The target was an SH3 domain-containing protein from Chromobacteriaceae, possibly a single domain of it: MKWPVLLTGLLIMTACTPTVKKVVATKQVDIYKEPIDGTSELAFTVQAGDVCTFIDEQQNKVYLFKKVNCDGRLGWTPDWADFDG

The starting binder was an antibody Fv of 239 residues: VH: EVQLVESGGGLVQPGGSLRLSCAASGFTFSDFFMNWVRQAPGKGLEWVGEIRNKALSYTTHYAESVKGRFTISRDDSKNSLYLQMNSLKTEDTAVYYCARDSFGISVRGGFIEPEMPWGQGTTVTVSS VL: DIVMTQTPLSLSVTPGQPASISCKSSQSLLAVRGEILLNWVLQKPGQSPQRLIYELSNRASGVPDRFSGSGSGTDFTLKISRVEAEDVGVYYCMQNLDVLTFGQGTKLEIK

In silico complex, binder last:
């Protein structure tokens, strides 16, 4: 179907590792200290063109939050669709 | 067409047990959180409890008035929601509705479905 | 739990006149992206409940534009600009930010 790739005489077993995925903000995005659906404290804001990495996620009742690392700054956003990757 | 059909209501004595079912059709049942809501005769709507979807490990939450006596479960392969009621009291007499939550799948960090369909209800009477 | 408090609990209105129902929540219903998760539900006599308004002010499908919802994070109002005979029933405010909780209901009758 689509993966895995088998090399001749070698089976490569990929362990489940954190996916490091670089993404680029397409607009200004607010990043929050905690992944909660209600009012949450702002951690920082990124601008269009800023590069981040998605490093974790948490599905809540209202939102799916993704944890971002943006040049060493950490936080959570429900606006992950405003990133291109 | 979205449909929710409750069944299993009836007359039961205090201390007895009853199991309600809700058959769902017309939508992807496994995506949504589901709720039980009841209405005592001549009274308002009272939330009974919720069950979340597989993504949230089917976690349940209950109103304090039923905690420890009622258990919500679901079978996604049968598109069915259940309410097991034990140690029934006269104050549990009500019409019981199942209702689809607006939530269950997060798309772009927002709401998935503006509609919140309700079933027709099934009547539970707890009387000596 | 988030407590919802409605006023009045009963309302008698002459056809063609406006009606207004208030609801107050014990906590803000503001979600982090700005949605206010306040709903209005109508139960007509002998019928199952149906949602009229979701996310504070959005009318559900088929709901006439004489129904409007407004409010802030804790104080909410449903208005009916011109009450019609078909509007009789019990109106509930309901929050869906944290589980579901309902106000006590407001019975609307025609005078």
């Amino acid at each position: 179907m689509k993966w895995p790739v088998l090399l001749t005489g070698l089976l490569i077993m990929t362990a489940c590792t954190p996916t490091v995925k670089k993404v680029v903000a397409t607009k200004q995005v607010d990043i929050y200290k905690e992944p909660i659906d209600g009012t949450s404290e702002l951690a920082f804001t990124v601008q269009a063109g800023d590069v981040c990495t998605f490093i974790d996620e948490q599905q809540n009742k209202v939102y799916l939050f993704k944890k971002v690392n943006c040049d060493g700054r950490l936080g959570w956003t429900p606006d992950w669709a405003d990133f291109d990757g | 067409e979205v449909q929710l059909v409750e069944s299993g209501g009836g007359l039961v004595q205090p201390g007895g047990s009853l199991r309600l079912s809700c058959a769902a059709s017309g939508f992807t049942f496994s995506d949504f959180f589901m709720n039980w809501v009841r209405q005592a005769p001549g009274k308002g709507l009272e939330w009974v409890g919720e069950i979340r979807n597989k993504a949230l490990s089917y976690t349940t939450h209950y109103a304090e008035s039923v905690k420890g006596r009622f258990t919500i479960s679901r079978d996604d392969s049968k598109n069915s929601l259940y309410l097991q009621m034990n140690s029934l009291k006269t104050e549990d007499t009500a019409v019981y509705y199942c209702a689809r939550d607006s939530f269950g799948i997060s798309v772009r960090g927002g709401f998935i479905e503006p509609e919140m369909p309700w079933g027709q209800g099934t009547t539970v009477t707890v009387s000596s | 739990d988030i407590v919802m408090t409605q006023t009045p609990l009963s309302l008698s209105v002459t056809p063609g006149q406006p009606a207004s129902i208030s609801c107050k929540s014990s906590q803000s219903l503001l979600a982090v992206r700005g949605e206010i998760l306040l709903n209005w539900v109508l139960q007509k006599p002998g019928q199952s409940p149906q949602r009229l308004i979701y996310e504070l002010s959005n009318r559900a499908s088929g709901v006439p534009d004489r129904f409007s919802g407004s409010g802030s994070g804790t104080d909410f109002t449903l208005k009916i600009s011109r009450v019609e005979a078909e509007d009789v029933g019990v109106y509930y405010c309901m929050q869906n930010l944290d589980v579901l909780t309902f106000g006590q209901g407001t019975k609307l009758e025609i005078k």

The site centred on a target loop running from N60 to Y63, flanked by the strand residues Q59, L64 and F65. Around it lay Y32 on a strand and the loop segments I36 to S40 and P78 to W80. I'll mark the binder's heavy and light chains with H: and L: and leave target residues unprefixed, numbering each chain sequentially rather than by an antibody scheme. Every structure and outcome here was predicted by a model, and none was checked by experiment. Each design was built on the best one so far, which I'll call the baseline.

The first design changed L to Q at position H:56 in CDR-H2 and R to Y at position L:33 in CDR-L1. The leucine had rested against Q59. The arginine had contacted Y63, P78 and D79, with a backbone hydrogen bond to Y63 and a salt bridge to D79. This design badly underperformed the baseline in silico. No reliable binding arrangement emerged, so the loss of the charge pair was only a plausible explanation.

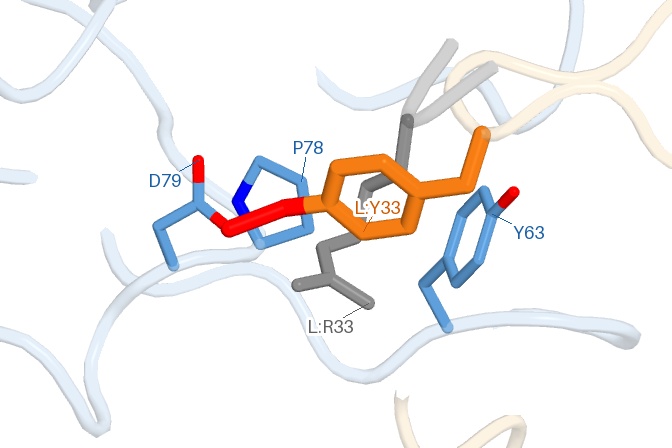
R to Y at position L:33, with the old side chain in gray, the new one in orange, and target residues Y63, P78 and D79 in blue. In every panel, a dashed line is a polar contact in that particular model; the text counts only contacts that most of the models share.

Next came F to K at position H:33 in CDR-H1, with V to L at position L:32 in CDR-L1. The phenylalanine had lain against K61, while the valine sat among Y32, Y63 and F65, bonded backbone to backbone with D37. The pair was predicted to impair binding. The lysine bonded to the K61 backbone and the leucine additionally reached T39, S40 and P78, but L:N96 and L:V99 lost their backbone hydrogen bonds to K61, suggesting a shifted fit.

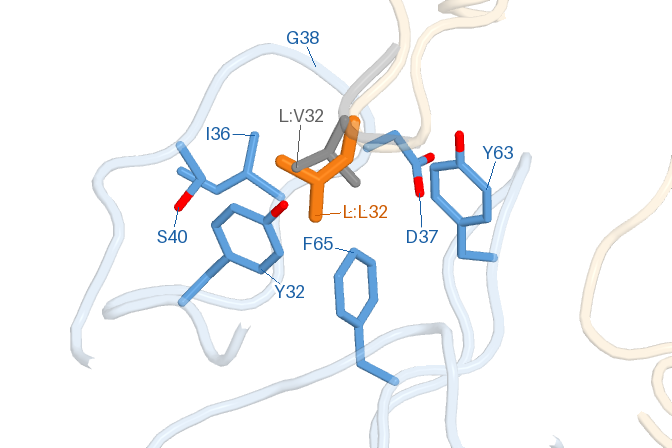
V to L at position L:32, among target residues including Y32, S40, Y63 and F65.

The third design combined R to I at position H:108, where CDR-H3 had grazed W80, with V to H at position L:32, in that same aromatic cluster. It was predicted to be strongly deleterious. The complex could not be modelled with confidence, leaving no new contacts to interpret.

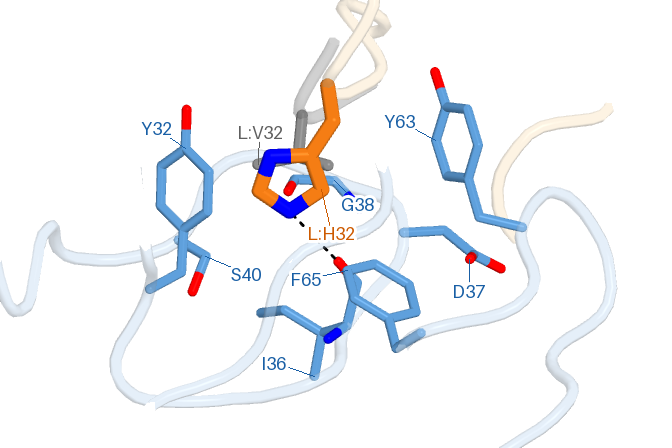
V to H at position L:32, near target residues Y32, D37, Y63 and F65.

R to I at position H:108, beside W80, was then paired with E to M at position L:35 in CDR-L1. The glutamate had both touched and hydrogen-bonded to Y63. These substitutions were expected to reduce affinity. Methionine stayed against Y63 without the bond, and isoleucine found no stable partner. The missing polar interaction may have mattered, though so may the arginine.

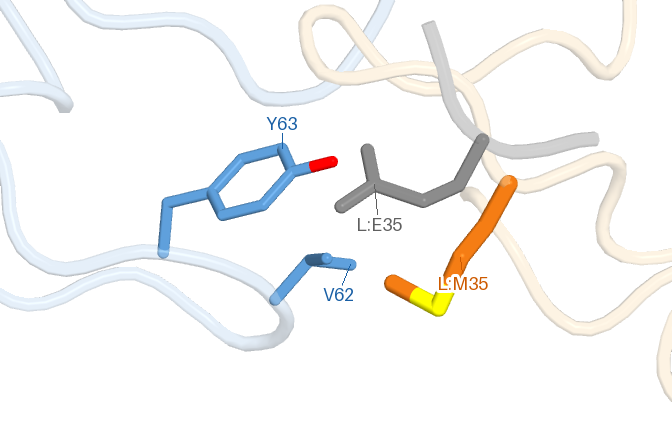
E to M at position L:35, beside target residues V62 and Y63.

The fifth design took R to P at position H:108, at the edge of W80, and V to H at position L:32, amid Y32, Y63 and F65. In silico, it underperformed by a wide margin. Yet proline settled against W80, and histidine kept the valine's partners while adding P78 and a backbone bond to Y63. The contacts alone did not explain the result.

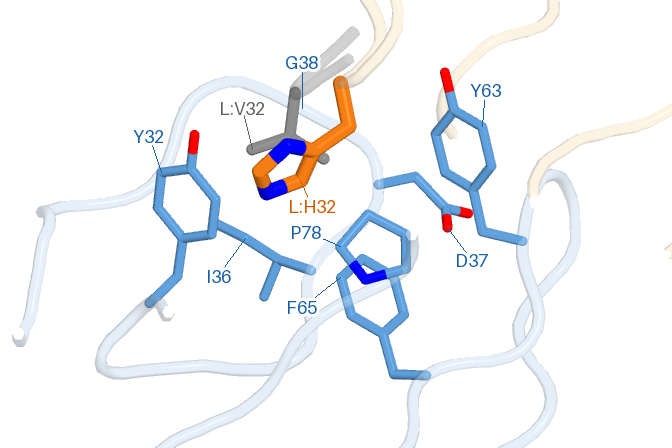
V to H at position L:32, with target residues Y32, Y63, F65 and P78.

Then came S to D at position H:106 in CDR-H3 and V to F at position L:32. The serine had brushed Q59, V62, L64 and W80, and the valine had occupied the aromatic cluster. The combination was predicted to be very harmful. Aspartate made no lasting contact. Phenylalanine reached S40 and P78, and L:L30 met G38, but H:F33 left K61, L:A31 left Y63, and L:R33 lost its backbone bond to Y63. The ring may have displaced its neighbours.

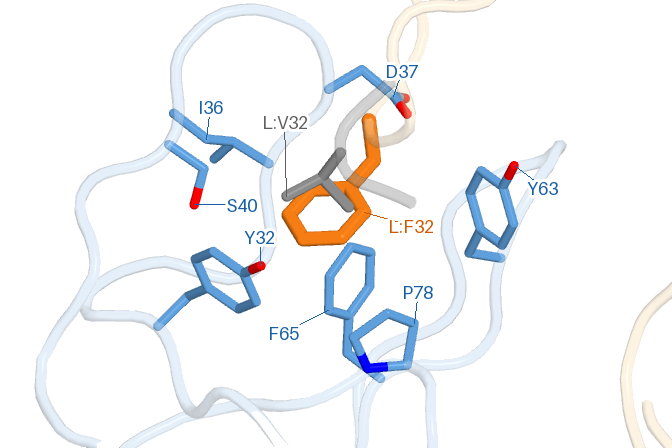
V to F at position L:32, among target residues Y32, S40, Y63, F65 and P78.

The seventh design joined R to P at position H:108 with V to F at position L:32, again replacing the arginine near W80 and the valine among the aromatics. It was expected to reduce affinity sharply. No trustworthy pose was obtained, so the structural cause remained open.

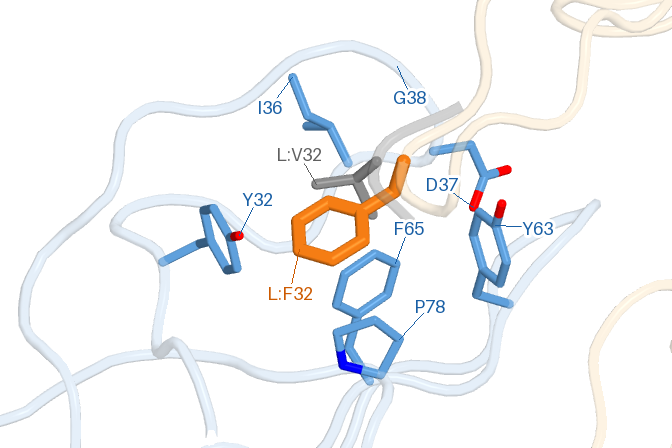
V to F at position L:32, near target residues Y32, D37, Y63 and F65.

The eighth made a single substitution in CDR-L3, N to D at position L:96, whose backbone had hydrogen-bonded to K61. This was predicted to improve binding, and it became the baseline. The backbone bond remained and no new contact appeared. Aspartate is nearly the same shape as asparagine, so the likeliest reason was a negative charge placed near the positive K61.

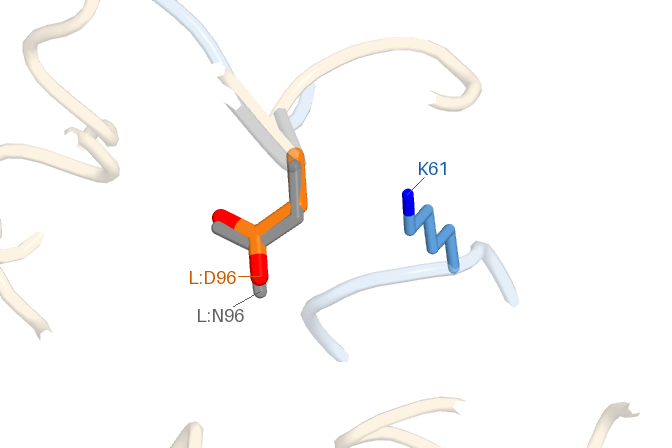
N to D at position L:96, beside target residue K61.

On that background came G to P at position H:109 in CDR-H3 and L to F at position L:97 in CDR-L3. The glycine had skimmed W80, and the leucine had covered D37 and G38. The design outperformed the baseline in silico, and both substitutions were carried forward. Proline lay against V62 and Y63, while phenylalanine kept the leucine's partners. K61 gained a salt bridge from H:D101 and lost its bond from L:V99. Proline may have stiffened the loop usefully, but its share could not be separated.

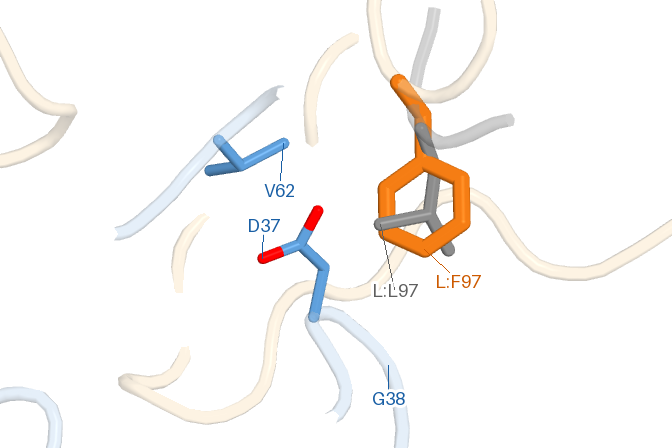
L to F at position L:97, with target residues D37, G38 and V62.

The tenth design changed R to G at position H:108, which now lightly touched V62, P78, W80 and A81, and F to L at position L:97, over D37 and G38. It was predicted to be deleterious. Leucine held those same contacts and glycine had no steady ones. H:P109 traded Y63 for A81, and the H:D101 salt bridge vanished as the L:V99 bond returned. Either a looser loop or the missing ring could have been responsible.

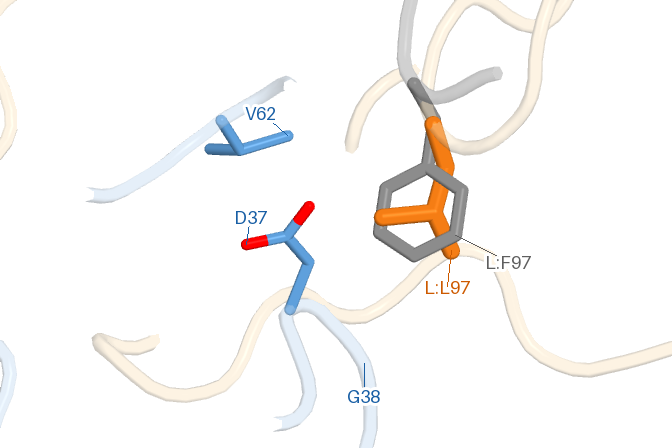
F to L at position L:97, with target residues D37, G38 and V62.

Two tyrosines followed: P to Y at position H:109, which had contacted V62 and Y63, and V to Y at position L:32, in the aromatic cluster. Together they were predicted to impair binding severely. H:Y109 lay against W80 instead, while L:Y32 gave up F65, reached P78 and hydrogen-bonded to D79. Several added hydrogen bonds apparently did not compensate for the altered packing.

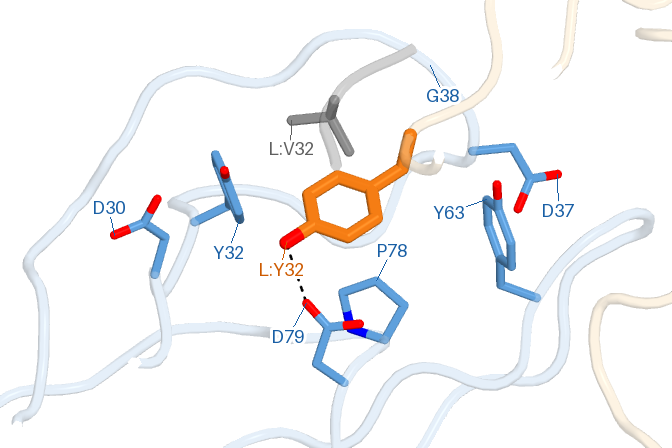
V to Y at position L:32, near target residues Y32, Y63, P78 and D79.

The twelfth design stayed within CDR-H3, with F to L at position H:103 and R to K at position H:108. Both old residues had made only glancing contacts, the first with K61 and the second around W80. The result was predicted to be neutral, and the baseline stood. Leucine met V62, lysine had no consistent partner, and H:P109 lost Y63, so small gains and losses perhaps cancelled.

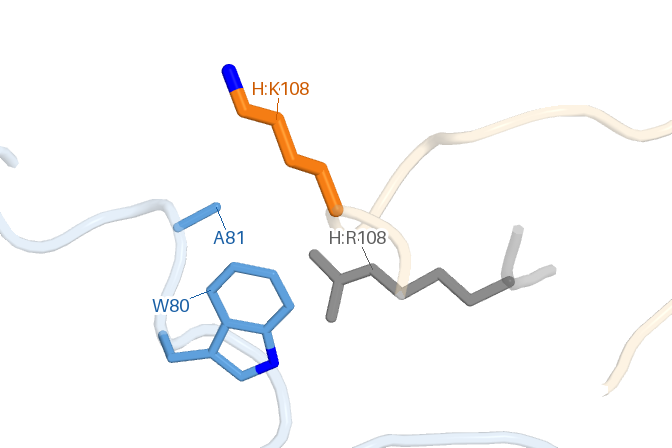
R to K at position H:108, near target residues W80 and A81, with the old binder laid onto the new pose.

Next were R to I at position L:33 and F to V at position L:97. The arginine had engaged Y63, P78 and D79, and the phenylalanine D37 and G38. This design underperformed heavily in silico and gave no dependable pose. Like tyrosine earlier, isoleucine could not form a salt bridge with D79, which may have contributed.

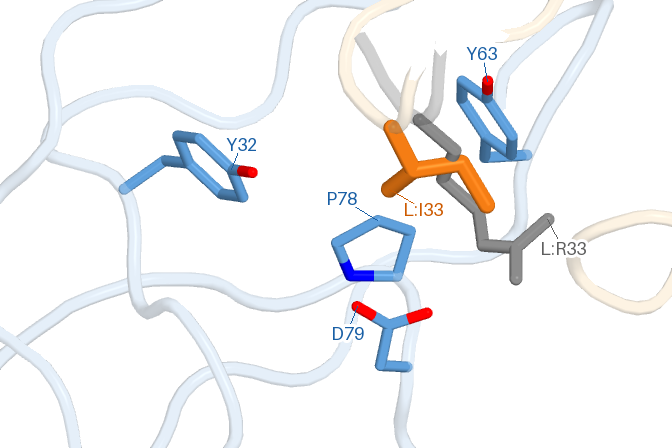
R to I at position L:33, with target residues Y32, Y63, P78 and D79.

The fourteenth design tested V to F at position L:32 alone, replacing the valine that sat against Y32, Y63 and F65. It was predicted to be highly harmful, and the binder could not be placed with confidence. Here the effect belonged to one substitution, and the natural inference was that the ring fitted poorly where a compact side chain had fitted well.

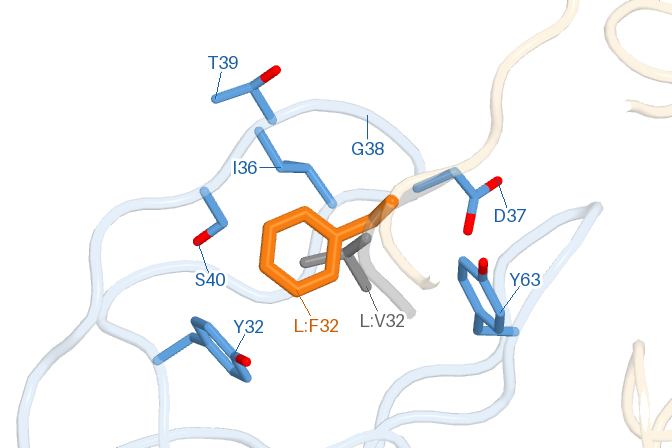
V to F at position L:32, with target residues Y32, Y63 and I36 through S40.

Nearby in CDR-L1 came L to V at position L:30, where leucine had made faint contact with D37, G38 and T39. The substitution was predicted to be harmless, but it offered no gain and was not kept. Valine only grazed G38, consistent with a position on the rim of the interface.

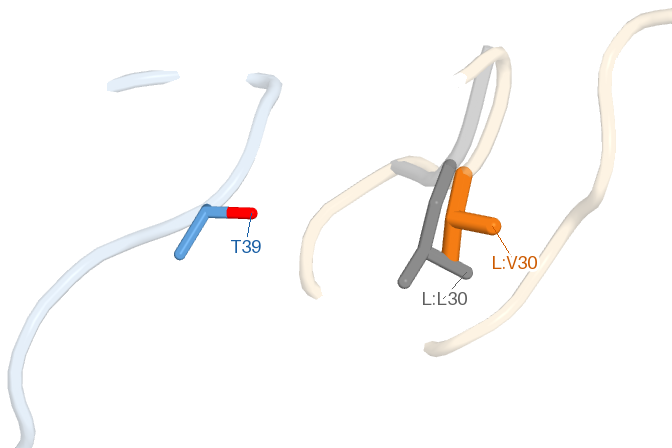
L to V at position L:30, beside target residue T39.

The sixteenth design changed V to S at position L:32 and R to F at position L:33, the neighbours that had engaged the aromatic cluster and D79. Affinity was expected to fall greatly. There was no credible pose to inspect, but removing nonpolar packing and a salt bridge together was a reasonable explanation.

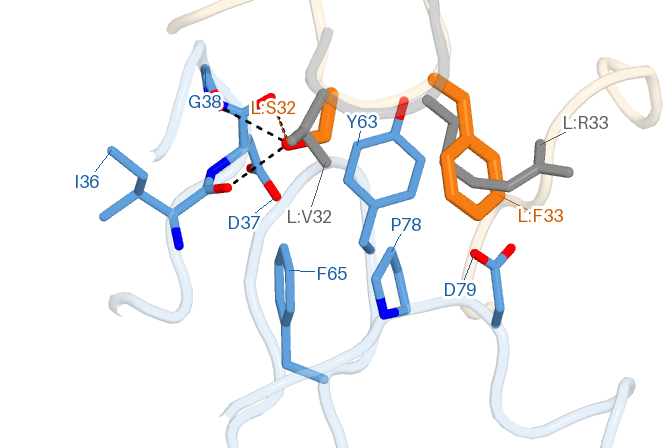
V to S at position L:32 and R to F at position L:33, near target residues D37, Y63, F65 and D79.

Then came L to N at position H:56 and G to L at position H:104 in CDR-H3. The old leucine had leaned on Q59, which the glycine had scarcely reached. The pair was predicted to be beneficial and became the baseline. Asparagine only brushed Q59, whereas H:L104 nestled against Q59, Y63 and L64. H:P109 lost Y63, but H:I105 gained it, H:S106 bonded to the L64 backbone, and H:V107 met L64. Fuller engagement of CDR-H3 probably helped, although neither substitution was tested alone.

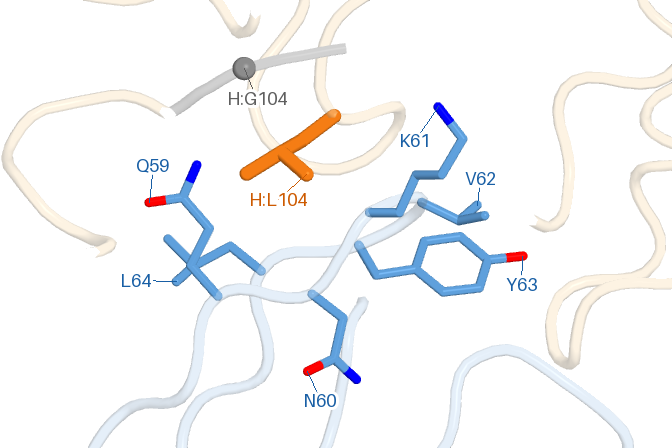
G to L at position H:104, along target residues Q59 through L64, with the old binder laid onto the new pose.

The eighteenth design combined S to A at position H:106 with D to G at position L:98 in CDR-L3. The serine had touched W80 and hydrogen-bonded to it and to the L64 backbone, while the aspartate had just reached K61. The change was predicted to be neutral and was not retained. Alanine had no persistent contact and H:V107 lost L64, suggesting that these interactions contributed little on balance.

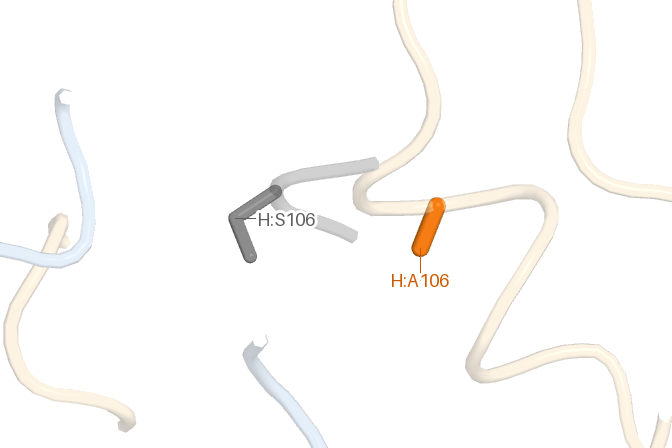
S to A at position H:106, with the old binder laid onto the new pose and no target residue close enough to draw.

The best design overall was therefore the seventeenth, which far outperformed the start in silico. It carried L to N at position H:56, G to L at H:104, G to P at H:109, N to D at L:96 and L to F at L:97.

Its modelled interface was confident, and its sequence was: VH: EVQLVESGGGLVQPGGSLRLSCAASGFTFSDFFMNWVRQAPGKGLEWVGEIRNKANSYTTHYAESVKGRFTISRDDSKNSLYLQMNSLKTEDTAVYYCARDSFLISVRPGFIEPEMPWGQGTTVTVSS VL: DIVMTQTPLSLSVTPGQPASISCKSSQSLLAVRGEILLNWVLQKPGQSPQRLIYELSNRASGVPDRFSGSGSGTDFTLKISRVEAEDVGVYYCMQDFDVLTFGQGTKLEIK

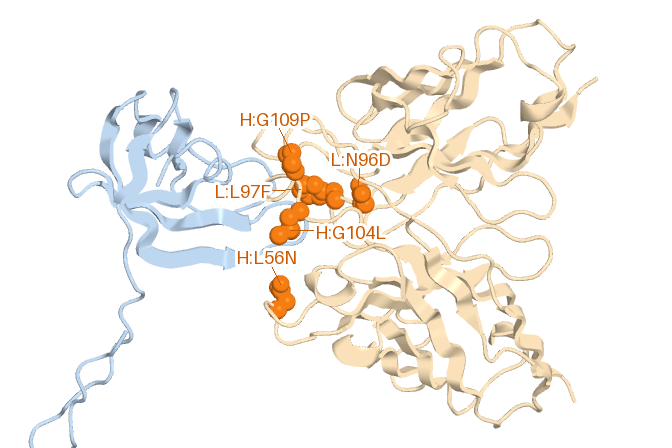
The whole final complex, with the target in pale blue, the binder in pale orange, and side chains that differ from the start as orange spheres.

So what did this target want from a binder? In CDR-L1, the predictions favored a compact, nonpolar valine at L:32 against Y32 and Y63, an arginine at L:33 paired with D79, and a hydrogen-bonding glutamate at L:35 beside Y63. Near K61 they favored negative charge, from L:D96 and H:D101, alongside the ring of H:F33. They also favored a hydrophobic stretch of CDR-H3, with H:L104, H:I105 and H:V107 covering Q59, V62, Y63, L64 and W80, together with proline at H:109 and phenylalanine at L:97 over D37 and G38. Most of those preferences rested on paired substitutions or modelled contacts.

The clearest thing to avoid was phenylalanine at L:32, and every design that replaced that valine or L:R33 underperformed in silico. There was more latitude for conservative changes at L:30, H:103, H:106 and H:108. Above all, the predictions favored keeping the fit of CDR-L1 around Y63 intact while adding complementary charge and packing beside it.